Our target today is a DUF6980 domain-containing protein from Carbonactinospora thermoautotrophica, and the binder is a nanobody, a single antibody domain that meets its target mostly through three loops, CDR1 to CDR3.

The target's sequence: MSDQAGALPPVEAPQNHDQCCAQMAYAITADDLAFHYSARLREYGIDYKGGGSFQEIEYCPWCGKKLPPPLTEEWYDRVRELGFENPWLVEDDDLPEELRTDRWWKQAGL

The nanobody we start from: QVKLQESGGGLVQPGESLTLSCAVSVRFPSFSLMGWYRQAPGKQREMVASILKRGSTDYLDSVKGRFTVSRDNTKNTVKLQMNSLKPEDTAIYYCNAAGLRDSGGYEYWGQGTQVTVSS

The predicted pose of the binder on its target:
């Protein structure tokens, strides 16, 4: 009853996501929350007002489950192993597709 | 709002040392990379030193062995110890903090601090 007028798309059903709960699955795709998520880096956080940076969170604020640790430095190392001197300056078109998404760490079993 | 503020610049003689410091205005920011860039008049801005959250560092070849970057994640500061300064190190030094979202990289810059090594 509570969300009939504002019902989310059909995919809001929690069983079709890789997240710890439905609320997190919504939050990582929502444009209306100040929530930081990076699939390629596996980073979760709360955005600062004014943009740019975020505060990292370690637990889901809805279900309380501990979130997996971020993979930012592992991603950095993988890009350097490809021969790029400064991973932060590499254009996405120059990266393998898997390093632009969560595929590189899912394929590695991380 | 996030601001970076440098300090420690100045005028020194060749061979002297300076310590640059950069403070972040917010508590508990999650920057993956912090570091220092410099720009001399008429030249392009260049990376001098960078440091990852876990402490891995990278340096411009011309400053290796003379400069040391360090980072204190609890105080949200990054420092650049500059030893054996040369006239060629004269520049405005900028603090930089950066991260990456799926939509692309983001970064903040300080206003810069002047380092002048007399000839």
């Amino acid at each position: 009853m509570s969300d009939q007028a504002g019902a989310l798309p059909p995919v809001e059903a929690p069983q079709n996501h890789d997240q710890c709960c439905a609320q997190m699955a919504y939050a990582i795709t929502a444009d209306d929350l100040a929530f930081h998520y990076s699939a390629r880096l596996r980073e979760y956080g709360i955005d600062y007002k004014g943009g740019g940076s975020f505060q990292e969170i370690e637990y889901c604020p809805w279900c309380g489950k501990k979130l997996p640790p971020p993979l930012t430095e592992e991603w950095y190392d993988r890009v350097r192993e490809l021969g790029f001197e400064n991973p932060w300056l590499v254009e996405d078109d120059d990266l393998p597709e898997e390093l632009r998404t969560d595929r590189w760490w899912k394929q590695a079993g991380l | 709002q996030v601001k970076l503020q440098e300090s420690g610049g100045g005028l020194v003689q060749p061979g002297e040392s300076l310590t640059l410091s950069c403070a972040v205005s917010v508590r508990f920011p999650s920057f993956s990379l912090m570091g220092w860039y410099r720009q001399a008049p008429g030249k392009q801005r260049e990376m001098v030193a960078s440091i990852l959250k876990r402490g891995s560092t990278d340096y411009l070849d011309s400053v290796k062995g003379r400069f040391t970057v360090s980072r204190d994640n609890t105080k949200n500061t990054v420092k650049l110890q500059m030893n054996s300064l040369k006239p060629e190190d004269t520049a405005i030094y900028y603090c930089n903090a950066a991260g990456l979202r799926d939509s692309g990289g983001y970064e903040y810059w300080g206003q810069g601090t002047q380092v002048t090594v007399s000839s």

Residues are numbered sequentially along each chain. The site we care about on the target combines a helical stretch (Thr72, Glu73, Trp75, Tyr76, Asp77), strand residues such as His36, Asp47 and Phe54, and loops containing Arg40, Leu41, Gly52, Ser53 and Asn86 to Leu89. So it offers aromatic surface with acidic groups scattered through it. Nothing here is measured at the bench: structures and outcomes alike are computed, and each effect is called from how a structure prediction model scores the interface. Each trial alters the incumbent, the best design so far, and replaces it only if the prediction improves.

The first trial pairs a CDR2 mutation with a CDR3 one: p.Asp58Glu/p.Tyr106Arg. The predicted grip of this variant on the target loosens, and the starting design remains the incumbent. Neither design is placed on the target with any confidence, so there are no reliable contacts at either position, and the cause stays open.

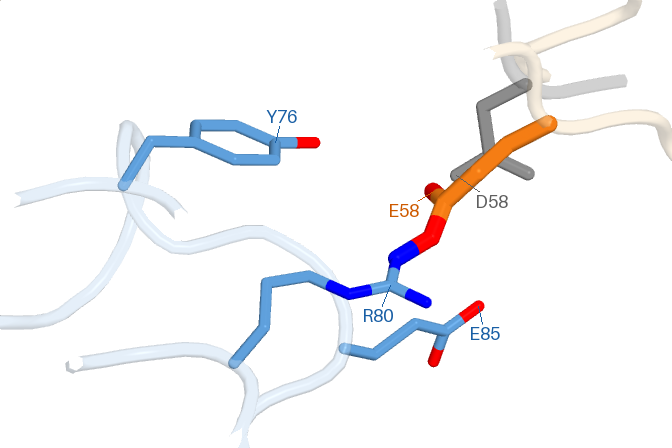
The p.Asp58Glu mutation, with the old side chain in gray, the new one in orange and target residues Tyr76, Arg80 and Glu85 in blue. In every panel, a dashed line is a polar contact in that particular model; the text goes by what most predictions agree on, which may be fewer bonds.

Next comes p.Leu52Phe/p.Arg101Ser, again one mutation in CDR2 and one in CDR3. When the pair is introduced into the incumbent, binding to the target is predicted to improve, and this variant takes over. Phe52 now lies against the target's Glu73, Tyr76 and Trp88, while Ser101 makes no lasting contact. An aromatic ring plausibly suits a surface containing Tyr76 and Trp88, but the two mutations arrive together, so the credit can't be divided.

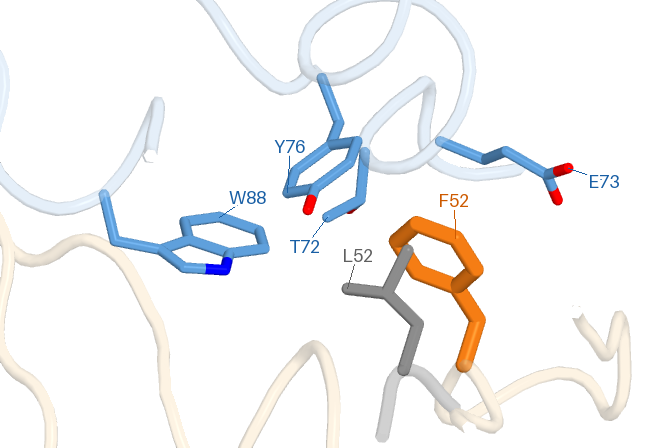
The p.Leu52Phe mutation beside target residues Thr72, Glu73, Tyr76 and Trp88.

Trial 3 is a single mutation in CDR3, p.Gly99Met. It is a predicted loss for binding, and the incumbent stays. Gly99 only grazes the target's Trp88; Met99 instead rests on the target's Phe54, and the binder's Arg54 gains a salt bridge with the target's Glu73. On paper those are gains, so the contacts don't explain the result.

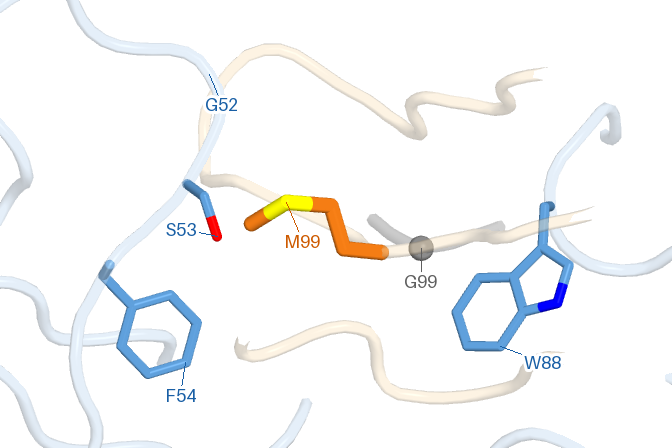
The p.Gly99Met mutation near target residues Gly52, Ser53, Phe54 and Trp88.

Now back to position 101 in CDR3, with p.Ser101Tyr alone. Predicted affinity for this variant goes up, and it becomes the incumbent. Where Ser101 had no steady partner, Tyr101 sits against the target's His36, Gly52, Ser53 and Phe54 and hydrogen-bonds to Asp47. A large aromatic side chain with a polar hydroxyl probably suits this mixed pocket, and here the mutation stands by itself.

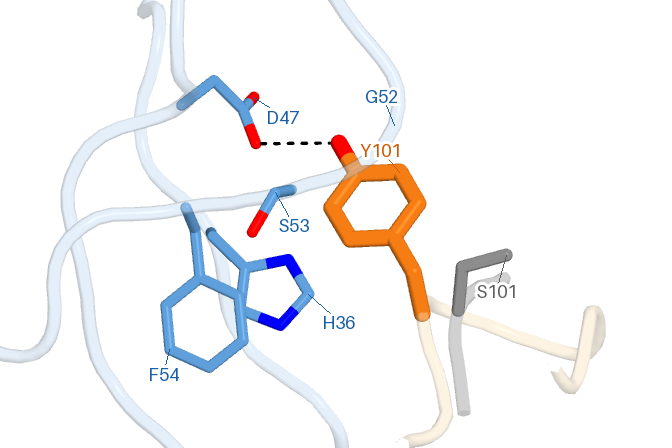
The p.Ser101Tyr mutation among target residues His36, Asp47, Gly52, Ser53 and Phe54.

Trial 5 joins CDR1 and CDR2: p.Ser30Asp/p.Phe52Tyr. Set against the incumbent, the variant is predicted to bind far less well, and it is dropped. Tyr52 keeps Glu73 and Tyr76 and gains a hydrogen bond to the target's Arg80, but loses Trp88. Asp30 hydrogen-bonds to Ser53 through its backbone and to the backbone of Glu56 through its side chain. It also brings a negative charge close to Glu56, which may cost something. Elsewhere, Phe28, Pro29 and Ser32 each lose a contact. The two mutations can't be separated.

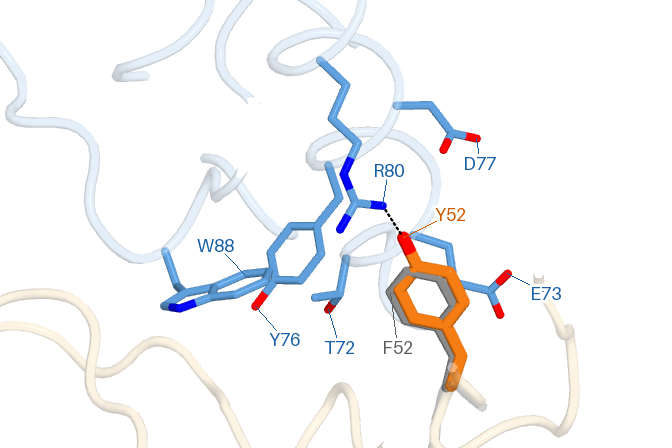
The p.Phe52Tyr mutation with target residues Thr72, Glu73, Tyr76, Asp77, Arg80 and Trp88.

A gentler change follows in CDR2, p.Ser56Thr. The predicted grip of this variant neither tightens nor loosens, so the incumbent stays. Ser56 hydrogen-bonds to the target's Glu73; Thr56 keeps that bond and adds a little surface contact with the same residue. The likely reading is that one extra methyl group changes too little to matter.

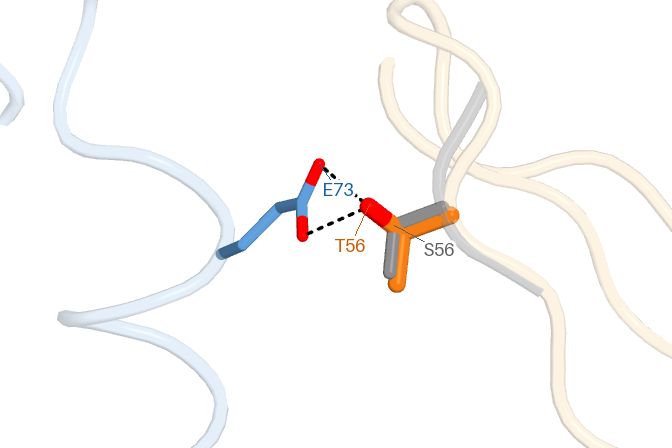
The p.Ser56Thr mutation beside target residue Glu73.

Trial 7 works at the start of CDR1 with p.Arg27Pro/p.Phe28Tyr. When both enter the incumbent, predicted binding is weakened, and they are not kept. Arg27 had brushed the target's Tyr48 and Phe28 had rested on Ser53; neither replacement holds a steady contact, and neighboring Pro29 loses Tyr48 as well. The loss fits a loop edge that has come away from the target, though which mutation is responsible is unknown.

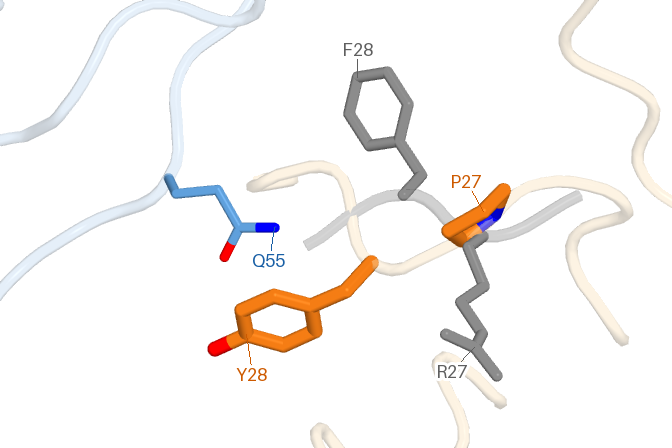
The p.Arg27Pro and p.Phe28Tyr mutations near target residue Gln55, with the old binder laid onto the new pose.

Trial 8 asks what is left when position 52 has no side chain at all: p.Phe52Gly, on its own. It is a large predicted loss for binding, and the incumbent stands. Phe52 had covered the target's Glu73, Tyr76 and Trp88; with Gly52 the model no longer places the binder confidently. Removing the ring presumably removes a major hydrophobic anchor.

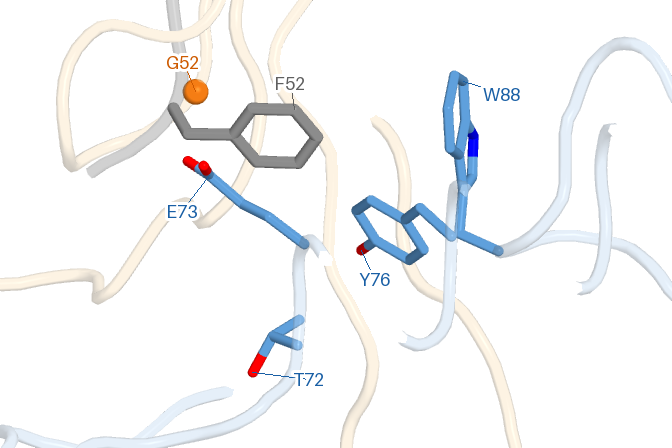
The p.Phe52Gly mutation near target residues Thr72, Glu73, Tyr76 and Trp88.

Trial 9 combines CDR2 and CDR3 in p.Ser56Arg/p.Leu100Met. Predicted affinity for this variant goes up, and it is the new incumbent. Arg56 gives up the hydrogen bond to the target's Glu73 but lies against that residue and forms a salt bridge with Asp77. Met100 keeps Leu100's contacts with Arg40, Leu41 and Trp75, though not the one with Trp88. A positive charge beside two acids makes sense, but the pair is tested only together.

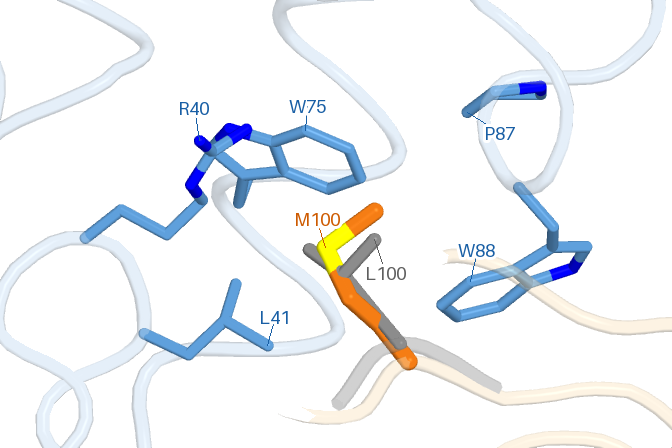
The p.Leu100Met mutation with target residues Arg40, Leu41, Trp75, Pro87 and Trp88.

Trial 10 stays in CDR3 with p.Tyr101Gln/p.Tyr106Ser. The variant is set against the incumbent and its predicted binding is found to be far inferior, so it goes no further. Gln101 retains the target's Gly52 and Phe54 but loses His36, Ser53 and Asp47, including the hydrogen bond. At 106, where Tyr106 lightly meets Trp88 and Leu89, Ser106 meets only Trp88. Losing the aromatic ring at 101 probably hurts, with an unknown share due to 106.

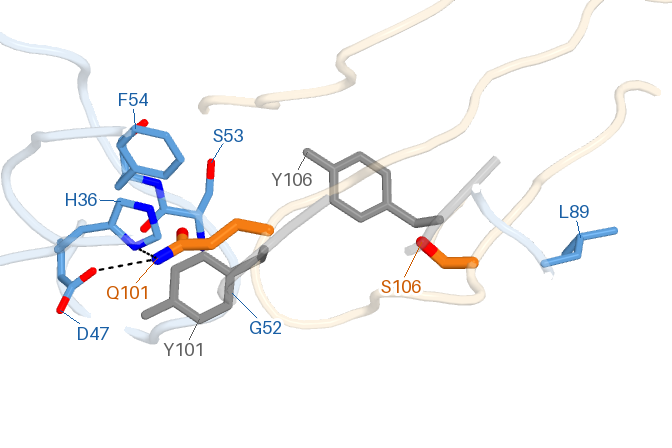
The p.Tyr101Gln and p.Tyr106Ser mutations near target residues His36, Asp47, Gly52, Ser53, Phe54 and Leu89.

Trial 11 is p.Leu33Tyr/p.Phe52Ser, in CDR1 and CDR2. The predicted grip of this variant loosens greatly, and the incumbent stays. Tyr33 keeps the target's Tyr76 and Trp88 and adds Thr72, but Ser52 holds only Glu73, by contact and a hydrogen bond. The whole pose shifts, and Tyr101 comes off Gly52 and Phe54. A small polar serine likely can't replace the ring at 52, though the Leu33 change may contribute.

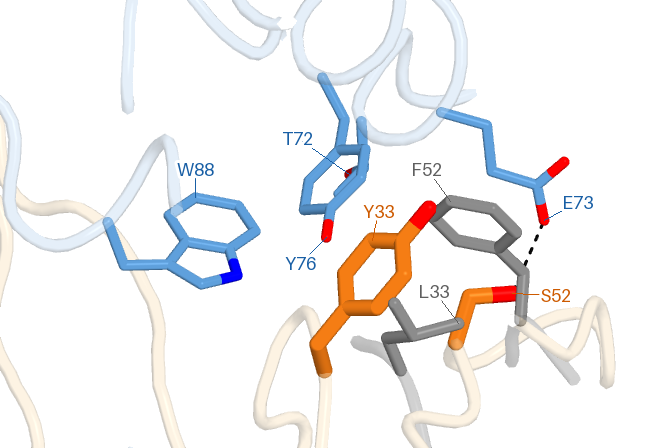
The p.Leu33Tyr and p.Phe52Ser mutations with target residues Thr72, Glu73, Tyr76 and Trp88.

Two bulky aromatics enter CDR3 in trial 12, p.Ala98Tyr/p.Gly99Trp. With both introduced into the incumbent, binding is predicted to weaken, and they are set aside. Tyr98 stays on the target's Trp88 and adds contact and a hydrogen bond with Asn86; Trp99 reaches Ser53, Phe54 and the backbone of Gly52. Meanwhile Leu33 loses Tyr76 and Glu107 loses its hydrogen bond to Asn86. The new contacts look favorable, so the tally doesn't settle why the design suffers.

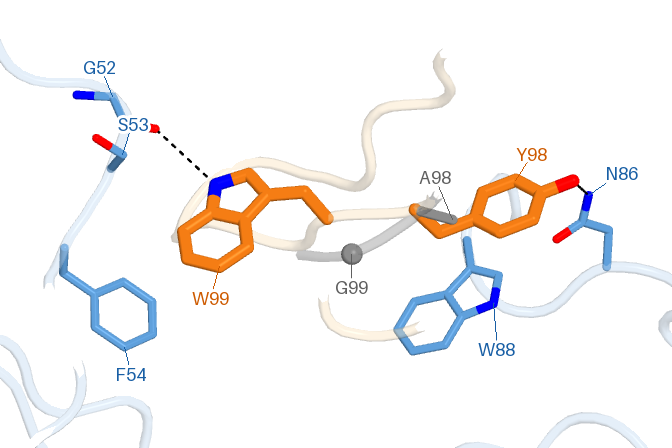
The p.Ala98Tyr and p.Gly99Trp mutations near target residues Gly52, Ser53, Phe54, Asn86 and Trp88.

Trial 13 puts a charge at position 100 in CDR3: p.Met100Asp. It is a large predicted loss for binding, and the incumbent holds. Asp100 gains a salt bridge with the target's Arg40 and a hydrogen bond to Ser38, and still touches Leu41, but Trp75 is lost, and Phe52 lets go of Trp88. The salt bridge apparently doesn't repay the lost hydrophobic contact.

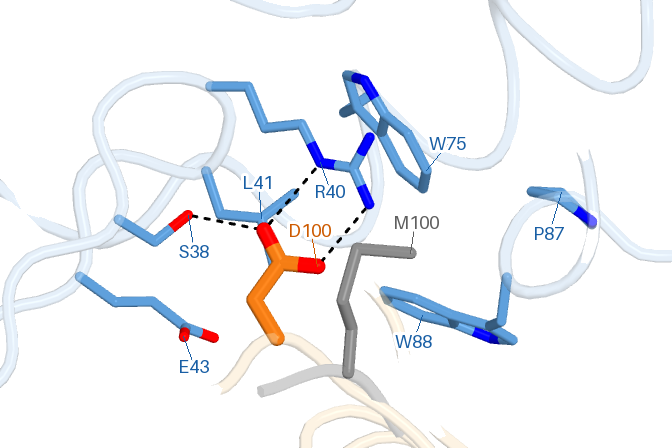
The p.Met100Asp mutation among target residues Ser38, Arg40, Leu41, Glu43, Trp75, Pro87 and Trp88.

Trial 14 is p.Ala98Trp/p.Tyr101Asp, both in CDR3. Predicted affinity for the variant goes down sharply, and the incumbent remains. Trp98 keeps the target's Trp88, as Ala98 did, but Asp101 merely skims His36 and Arg40, and the pose shifts. Without its aromatic ring, position 101 probably loses its hold, although the bulk at 98 may add to the damage.

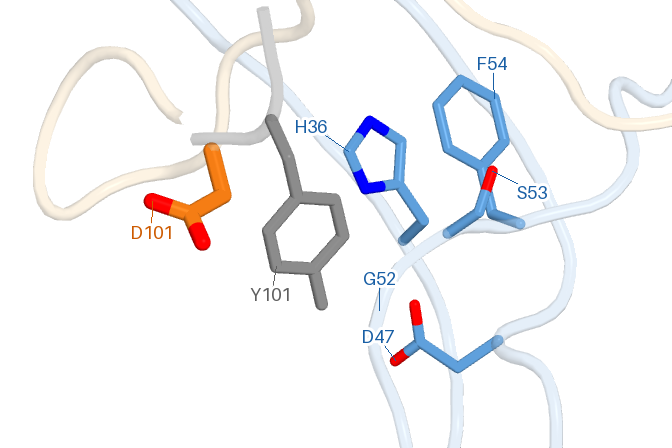
The p.Tyr101Asp mutation near target residues His36, Asp47, Gly52, Ser53 and Phe54.

Trial 15 pairs CDR1 with CDR3: p.Pro29Ile/p.Gly104Arg. Compared with the incumbent, the variant's predicted binding is superior, and it takes over. Ile29 settles on the target's Ser53, which Pro29 only skimmed, and next door Ser30 hydrogen-bonds to Ser53 and the backbone of Phe54. Arg104 has no steady contact, and neither did Gly104. The contacts point toward the larger isoleucine side chain, but no trial isolates it.

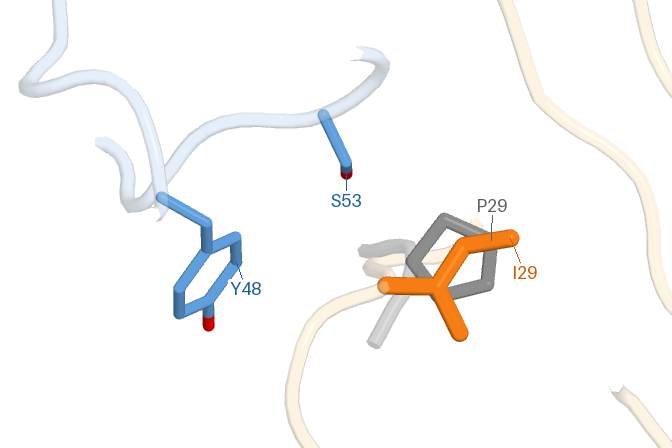
The p.Pro29Ile mutation beside target residues Tyr48 and Ser53.

Trial 16 takes position 29 back to proline and changes 101 again: p.Ile29Pro/p.Tyr101Arg. The predicted grip of this variant loosens, and the incumbent stays. Pro29 returns to a glancing touch on Ser53. Arg101 gains a salt bridge with the target's Asp47 and hydrogen bonds to His36 and the backbone of Ser53, yet loses contact with Gly52 and Phe54. Charge seems a poor substitute for the aromatic ring, though the change at 29 may share the blame.

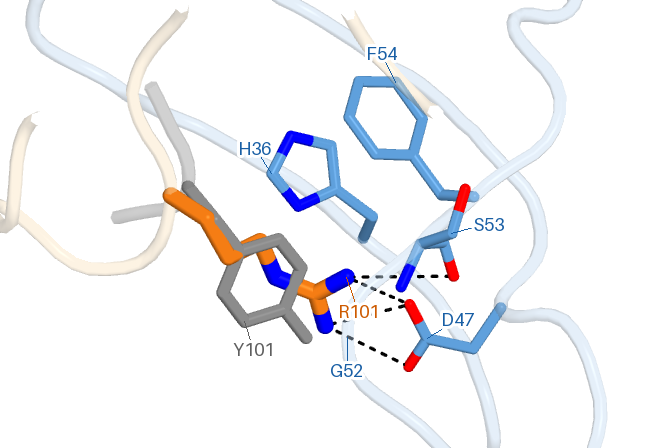
The p.Tyr101Arg mutation with target residues His36, Asp47, Gly52, Ser53 and Phe54.

Trial 17 is p.Arg56Ala/p.Arg104Gly, in CDR2 and CDR3. When the pair enters the incumbent, predicted binding is weakened, and it is rejected. Ala56 just grazes the target's Glu73, and the salt bridge with Asp77 is gone; position 104 lacks a steady contact either way. Losing the positive charge at 56 is the likelier cause, but not a proven one.

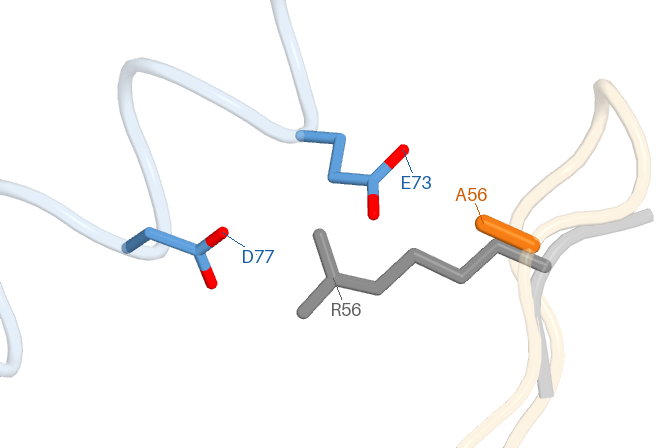
The p.Arg56Ala mutation beside target residues Glu73 and Asp77.

That leaves the variant from trial 15 as the best overall, predicted to be far better than the start and now placed confidently on the target. Its sequence: QVKLQESGGGLVQPGESLTLSCAVSVRFISFSLMGWYRQAPGKQREMVASIFKRGRTDYLDSVKGRFTVSRDNTKNTVKLQMNSLKPEDTAIYYCNAAGMYDSRGYEYWGQGTQVTVSS

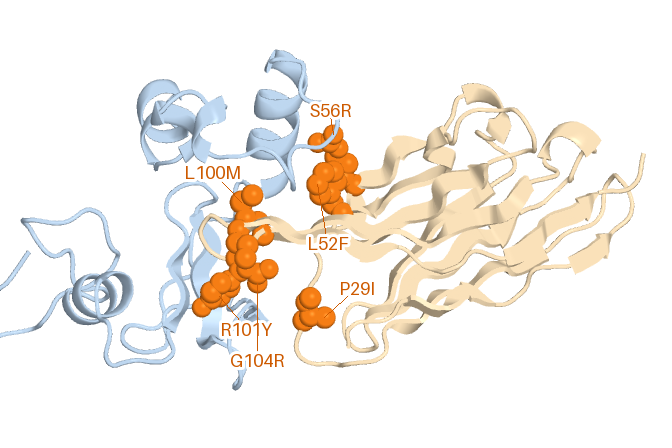
The whole final complex, with the target in pale blue, the binder in pale orange and the side chains that differ from the start as orange spheres.

So what does this target want from a binder? The predictions favor a phenylalanine at 52, spread over Glu73, Tyr76 and Trp88: glycine alone is a large loss, and tyrosine and serine fare badly in company. They favor tyrosine at 101, for the pocket around His36, Asp47 and Phe54. It beats serine in a clean test, while glutamine, aspartate and arginine all appear in losing pairs. Position 100 wants an uncharged, hydrophobic side chain facing Leu41 and Trp75; leucine and methionine both serve, and aspartate costs a great deal.

Around these, arginine at 56 looks useful against Glu73 and Asp77, and isoleucine at 29 against Ser53, but both rest on paired mutations. Leu33 and Ala98 also touch the aromatic patch, and nothing tried there helps. What to avoid is giving up an aromatic or hydrophobic anchor for a polar or charged group, even one that finds a new partner. Be wary, too, of adding bulk at 99: methionine alone is predicted to hurt, and tryptophan does no better alongside a change at 98, for reasons the contacts leave unclear.